# Fitting a minibinder to a CBS domain-containing protein

How can a small helical protein cover a greasy surface while accommodating the charges around it? That is the problem posed by this site on a CBS domain-containing protein from Alphaproteobacteria, where helices display leucine, isoleucine and valine beside glutamate, arginine and lysine.

Target sequence: MYVSDILRNKGARIVSVKADDPVAEAIALLCSNRIGAVLVLDHQENIVGIFSERDIVRSVHRHGKALLDKPVGELMTSPVITCSPGDPVASIEGMMTANRFRHVPVVDGGRLVGMISIGDVVKHRIEEAQAEVDALRRYIAL

Starting binder, 64 residues: SREEEDEKELKIVYKAAKIFLEDPDTSPSSKKLMADTIFMAVNHLFNPYSPIAKELKKLLKKYM

Here is the predicted structure of the unmutated complex.
């Protein structure tokens, strides 16, 4: 199973902001889309960062009420680790676990083509486990 | 340890969230937005069943 297989199945909607957008706008997008991270893009659609729930958690005690008015670029995670459509899903799972991040943008030929979340990886693992159970049930029924 | 570090972080977040949410100069819509986001983050990033996570979620629910 490759990253391209996940992208094919989920349909790709990429939610993004600009670095000079206020944190309040990024948070509104996280909440309304029920996602844990948004991409931060420049005017040329290049990835300049990721802004996530973890960035909010780290920042709330430093900035208090001013947090919502800060530009996303001050608080985002940069640089961004990316993957390719041809990467094995197991490699992405290992990278997410080792680095404790939950979202990886997918880049193909220098172009952003989607994003893989830990939820996408977990769904894949559940589907694999169910296929093994179903195969075993067919074997036992013989 | 990782669990000990997570507990320390959640205690800091609890104090900061309480100050933010109880500030009378902060709008109700800003309070709800922050509470919703921290609630989502606690469930995604930490053990949501730890005593400190439960206490934080009780606080947040007042504004959700």

All structures and effects on binding here are computed predictions, not measurements. Each mutant is compared with the parent, meaning the best design so far.

## The nonpolar face and its rim

If the parent acquires F46→L, which way does predicted binding move?

Downward, most likely. F46 lies in a binder loop and rests against the target's V57. Leucine is also nonpolar but may lack the ring's reach, although the mutant cannot be placed on the target reliably enough to tell.

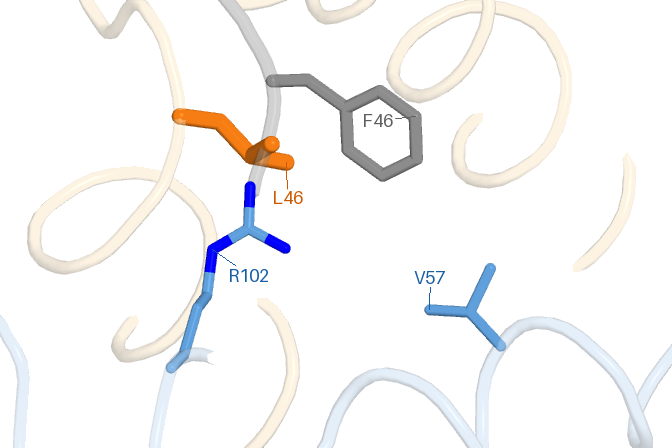
F46→L near target V57 and R102, with the old side chain in gray, the new one in orange and target residues in blue. The close-ups each come from a single predicted structure, whose polar contacts are dashed; the description keeps to bonds found in a majority of the models.

Would F20→N make a stronger or a weaker candidate?

Weaker, the prediction suggests. F20, on the binder's first helix, covers target G64, K65 and L68. The mutant has no well-defined bound position, and a short, polar asparagine is probably a poor cover for this patch.

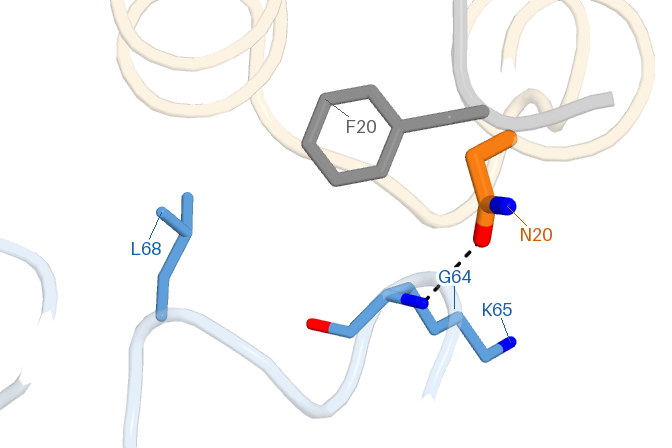
F20→N beside target G64, K65 and L68.

What would you anticipate from L33→V?

A decline in predicted binding. L33, on the binder's second helix, nestles against target I27 and A28. Valine is shorter and less favorable in a helix. Either could matter, but the mutant's contacts are too uncertain to say.

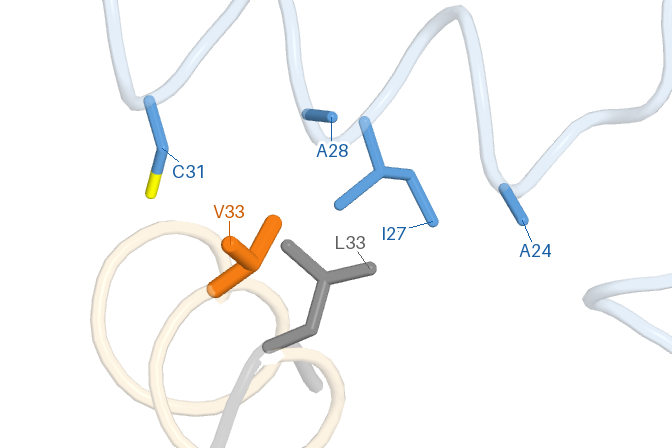
L33→V with target A24, I27, A28 and C31.

Does A16→V cost anything?

Yes, some binding is predicted to be lost. The binder's A16 sits where its first helix meets target V60 and H61. No dependable complex emerges with valine, whose branching may crowd this close approach.

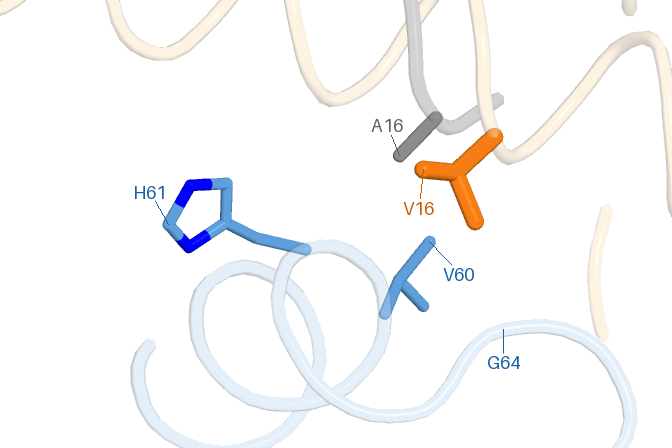
A16→V near target V60, H61 and G64.

Is M40→F + L45→Q better, worse or equivalent?

Worse, as modelled. On the parent's second helix, M40 contacts target L30 and E53, while L45 lies against E53, R54 and R102. Even charged side chains have carbon stretches that a leucine can cover. The mutant's placement is unresolved, and the effects of added bulk and added polarity cannot be separated.

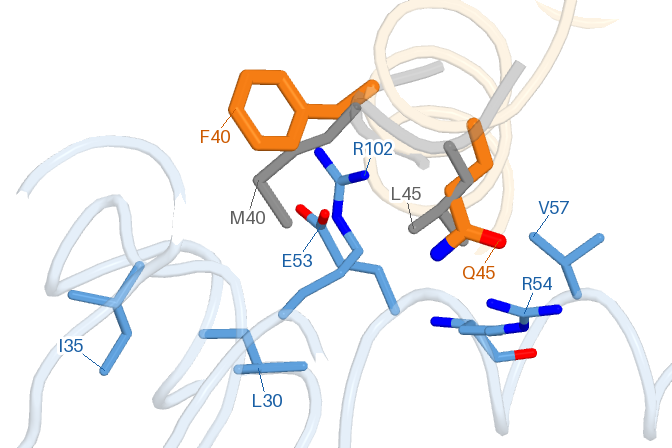
M40→F + L45→Q among target L30, I35, E53, R54, V57 and R102.

Would you expect L45→F to help the binder engage?

No, it is expected to hinder engagement. A rigid ring replaces the leucine lying against target E53, R54 and R102, and the bound arrangement becomes uncertain. Shape seems to matter here as well as nonpolar character.

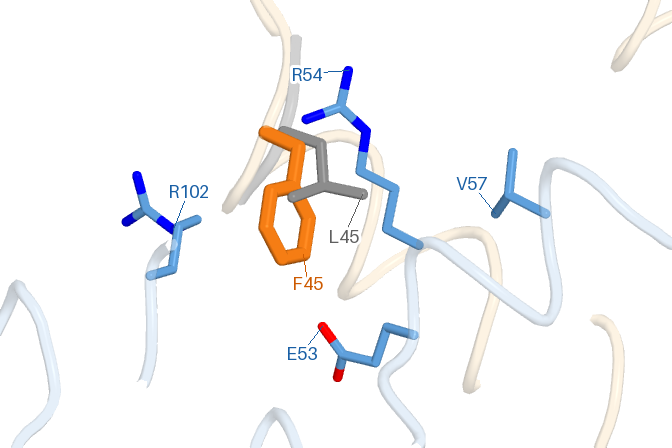
L45→F with target E53, R54, V57 and R102.

## Around the target's E53 to H61 helix

Suppose the parent gains A41→E: where does predicted binding go?

Probably down. A41, on the binder's second helix, sits against target E53. Glutamate would bring both bulk and a like charge to that spot, a plausible reason why the mutant finds no convincing fit.

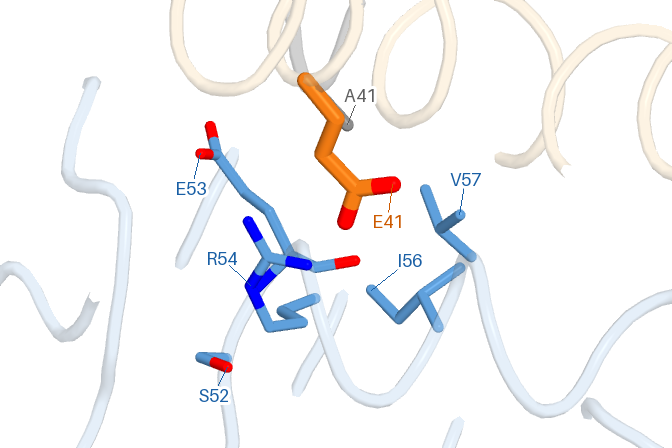
A41→E laid onto the parent's pose, with target S52, E53, R54, I56 and V57.

Is the I38→F mutant a stronger or a weaker candidate?

Stronger, by prediction. I38, on the binder's second helix, makes no consistent contact with the target, whereas phenylalanine reaches target V60. The longer side chain appears to cover nonpolar surface that isoleucine cannot. I38→F is carried forward.

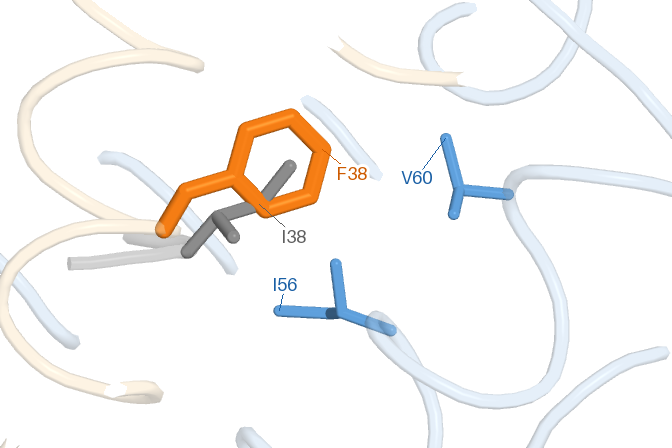
I38→F near target I56 and V60.

If you try E9→Y, what outcome should you anticipate?

A steep decline in computed binding. In this parent, E9 on the first helix forms a salt bridge with target R54 and leans on V57. Tyrosine removes the charge and adds a large ring. Either may explain why the mutant has no trustworthy bound arrangement.

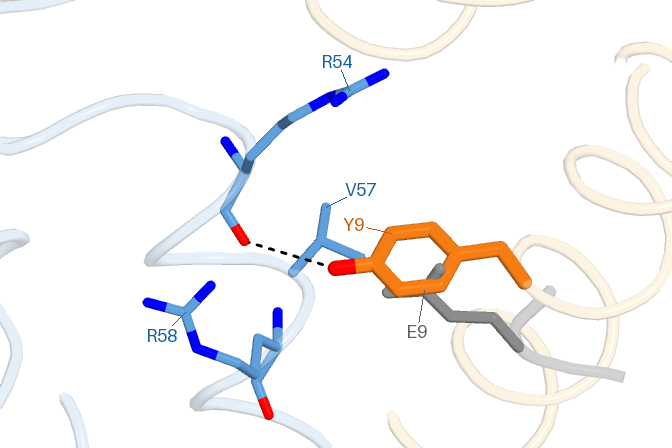
E9→Y with target R54, V57 and R58.

## The flanks of the site and the supporting helix

Does F20→M + D36→S cost any binding?

No, it brings a predicted gain. The binder's M20 keeps the ring's contacts with target G64 and K65 but gives up L68. On the second helix, S36 only grazes target C31, as aspartate does in the parent. Elsewhere, binder M34 picks up target I27, and binder A16 loses target H61. These shifts offer no clear explanation, and neither substitution can take the credit alone. Both are carried forward.

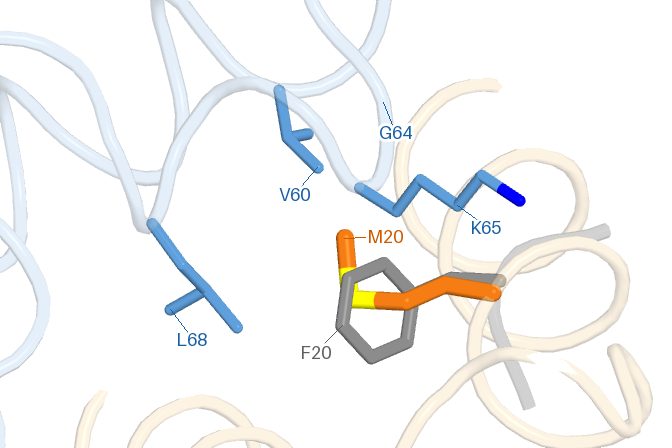
F20→M beside target V60, G64, K65 and L68.

How does H44→I compare: better, worse or equivalent?

Far worse, in the prediction. H44, on the binder's second helix, lies against target E53 and hydrogen bonds to it, and also makes a backbone hydrogen bond with target R102. An isoleucine side chain cannot hydrogen bond, so the loss of a polar anchor may be why the mutant cannot be positioned with any certainty.

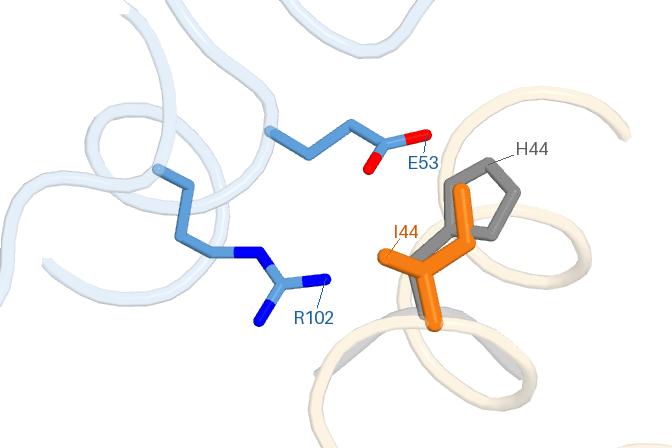
H44→I laid onto the parent's pose, with target E53 and R102.

Should L56→F help the binder engage its target?

Yes, it is predicted to help a great deal. Position 56 is on the binder's third helix, and neither leucine nor phenylalanine there touches the target consistently. Binder A16 regains target H61, but the contacts do not explain so large an effect. The ring might steady the binder's own fold. L56→F joins the parent.

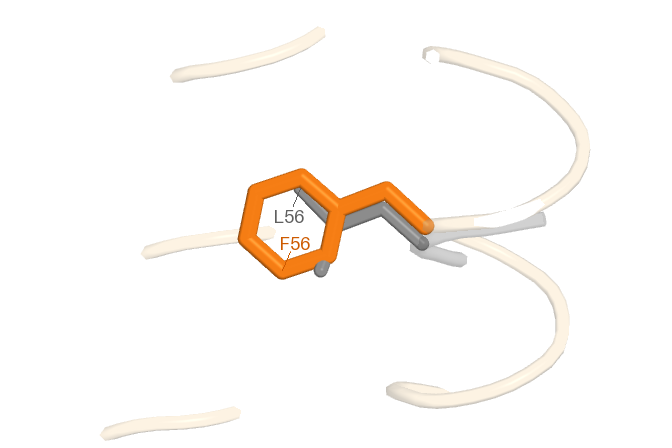
L56→F, with no target residue close enough to be drawn.

## The patch around the target's I27 and C31

Were the parent to acquire L33→F, which way would binding move?

Sharply downward, according to the prediction. In this parent, L33 touches target A28 and C31, while the phenylalanine mutant's contacts cannot be established. Since the smaller valine also fares worse in the starting design, this spot seems to suit leucine's particular size and shape.

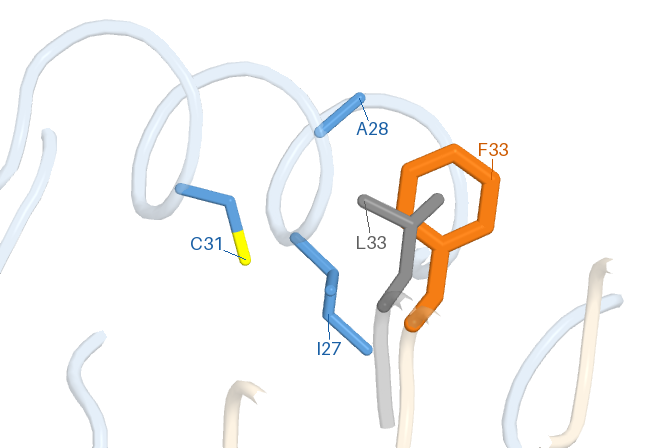
L33→F near target I27, A28 and C31.

Would T37→I give a stronger or a weaker candidate?

A stronger one, as computed. T37, on the binder's second helix, only brushes target I27, C31 and I56. Isoleucine settles against these and L30 as well. Trading a hydroxyl for a longer hydrocarbon branch probably fills this nonpolar patch better.

Neighboring contacts shift too. Binder L33 gains target A24 and loses C31, binder M40 gains target R34, and binder M34 loses target I27. T37→I is kept.

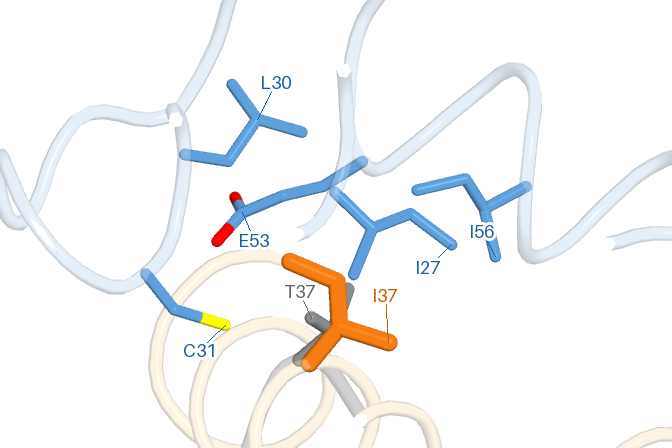
T37→I among target I27, L30, C31, E53 and I56.

## The charged periphery

What would you anticipate on trying D25→T?

Essentially no change in predicted binding. D25, in a binder loop, makes glancing contact with target K65, and threonine forms a hydrogen bond to that lysine. The new bond may merely offset the lost charge attraction, or gain little against competing water. The parent keeps D25.

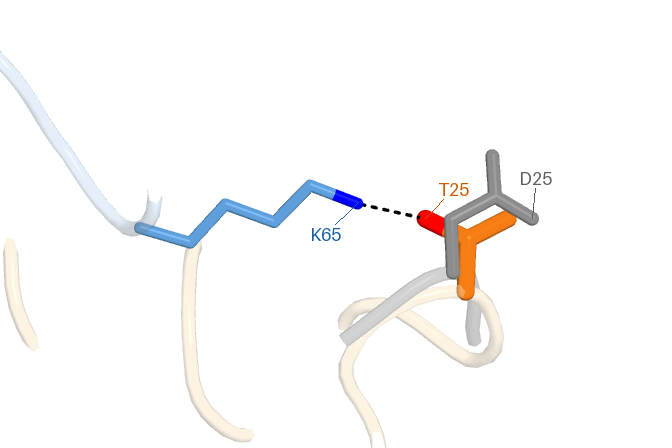
D25→T beside target K65.

Is there a price for D6→N?

No, binding is expected to hold about level. Neither aspartate nor asparagine at this position on the binder's first helix keeps a contact with the target, so the charge appears to matter little. The substitution is not adopted.

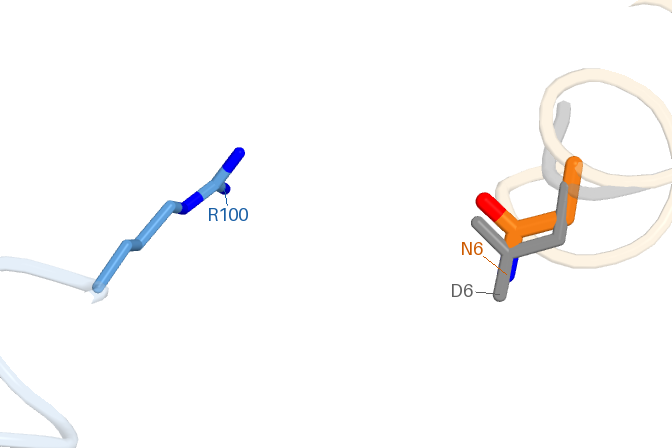
D6→N with target R100.

## The whole interface

The best design overall carries F20→M + D36→S + T37→I + I38→F + L56→F. It is predicted to bind far better than the starting design, and its interface is modelled with confidence.

Final sequence: SREEEDEKELKIVYKAAKIMLEDPDTSPSSKKLMASIFFMAVNHLFNPYSPIAKEFKKLLKKYM

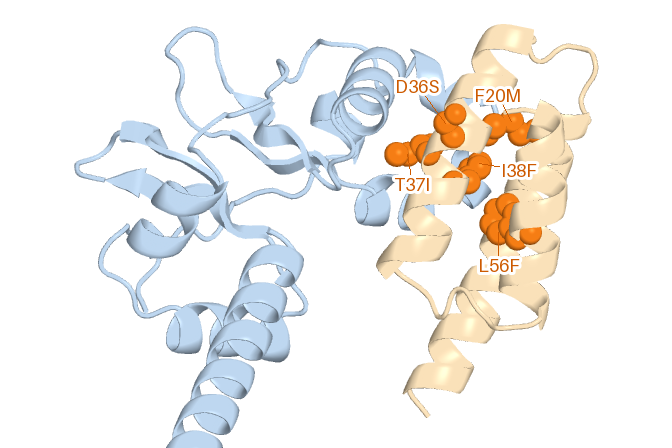
The whole final complex, with the target in pale blue, the binder in pale orange and side chains that differ from the start as orange spheres.

What does this target want from a binder?

The predictions favor closely fitted nonpolar side chains. Binder L33 and I37 cover the patch around target I27, with M40 alongside on target L30, C31 and R34. A small A16 and an aromatic F38 meet target V60, while binder L45 and F46 cover target V57. At binder position 20, methionine serves against target G64 and K65, though it is tested only together with S36. Away from the contact surface, phenylalanine is favored at binder position 56.

They also favor polar partners for the surrounding charges: binder E9 for target R54, and binder H44 for target E53 and R102. Binder D23 pairs with target K65, although its contribution is untested.

The changes they discourage in the binder are trading E9 or H44 for a more hydrophobic residue, putting an acid at position 41 beside target E53, placing a short polar side chain at 20, enlarging A16, shrinking F46, and resizing the leucines at 33 and 45. Extra nonpolar bulk looks most useful where a side chain falls short of a hydrophobic surface, as at binder positions 37 and 38.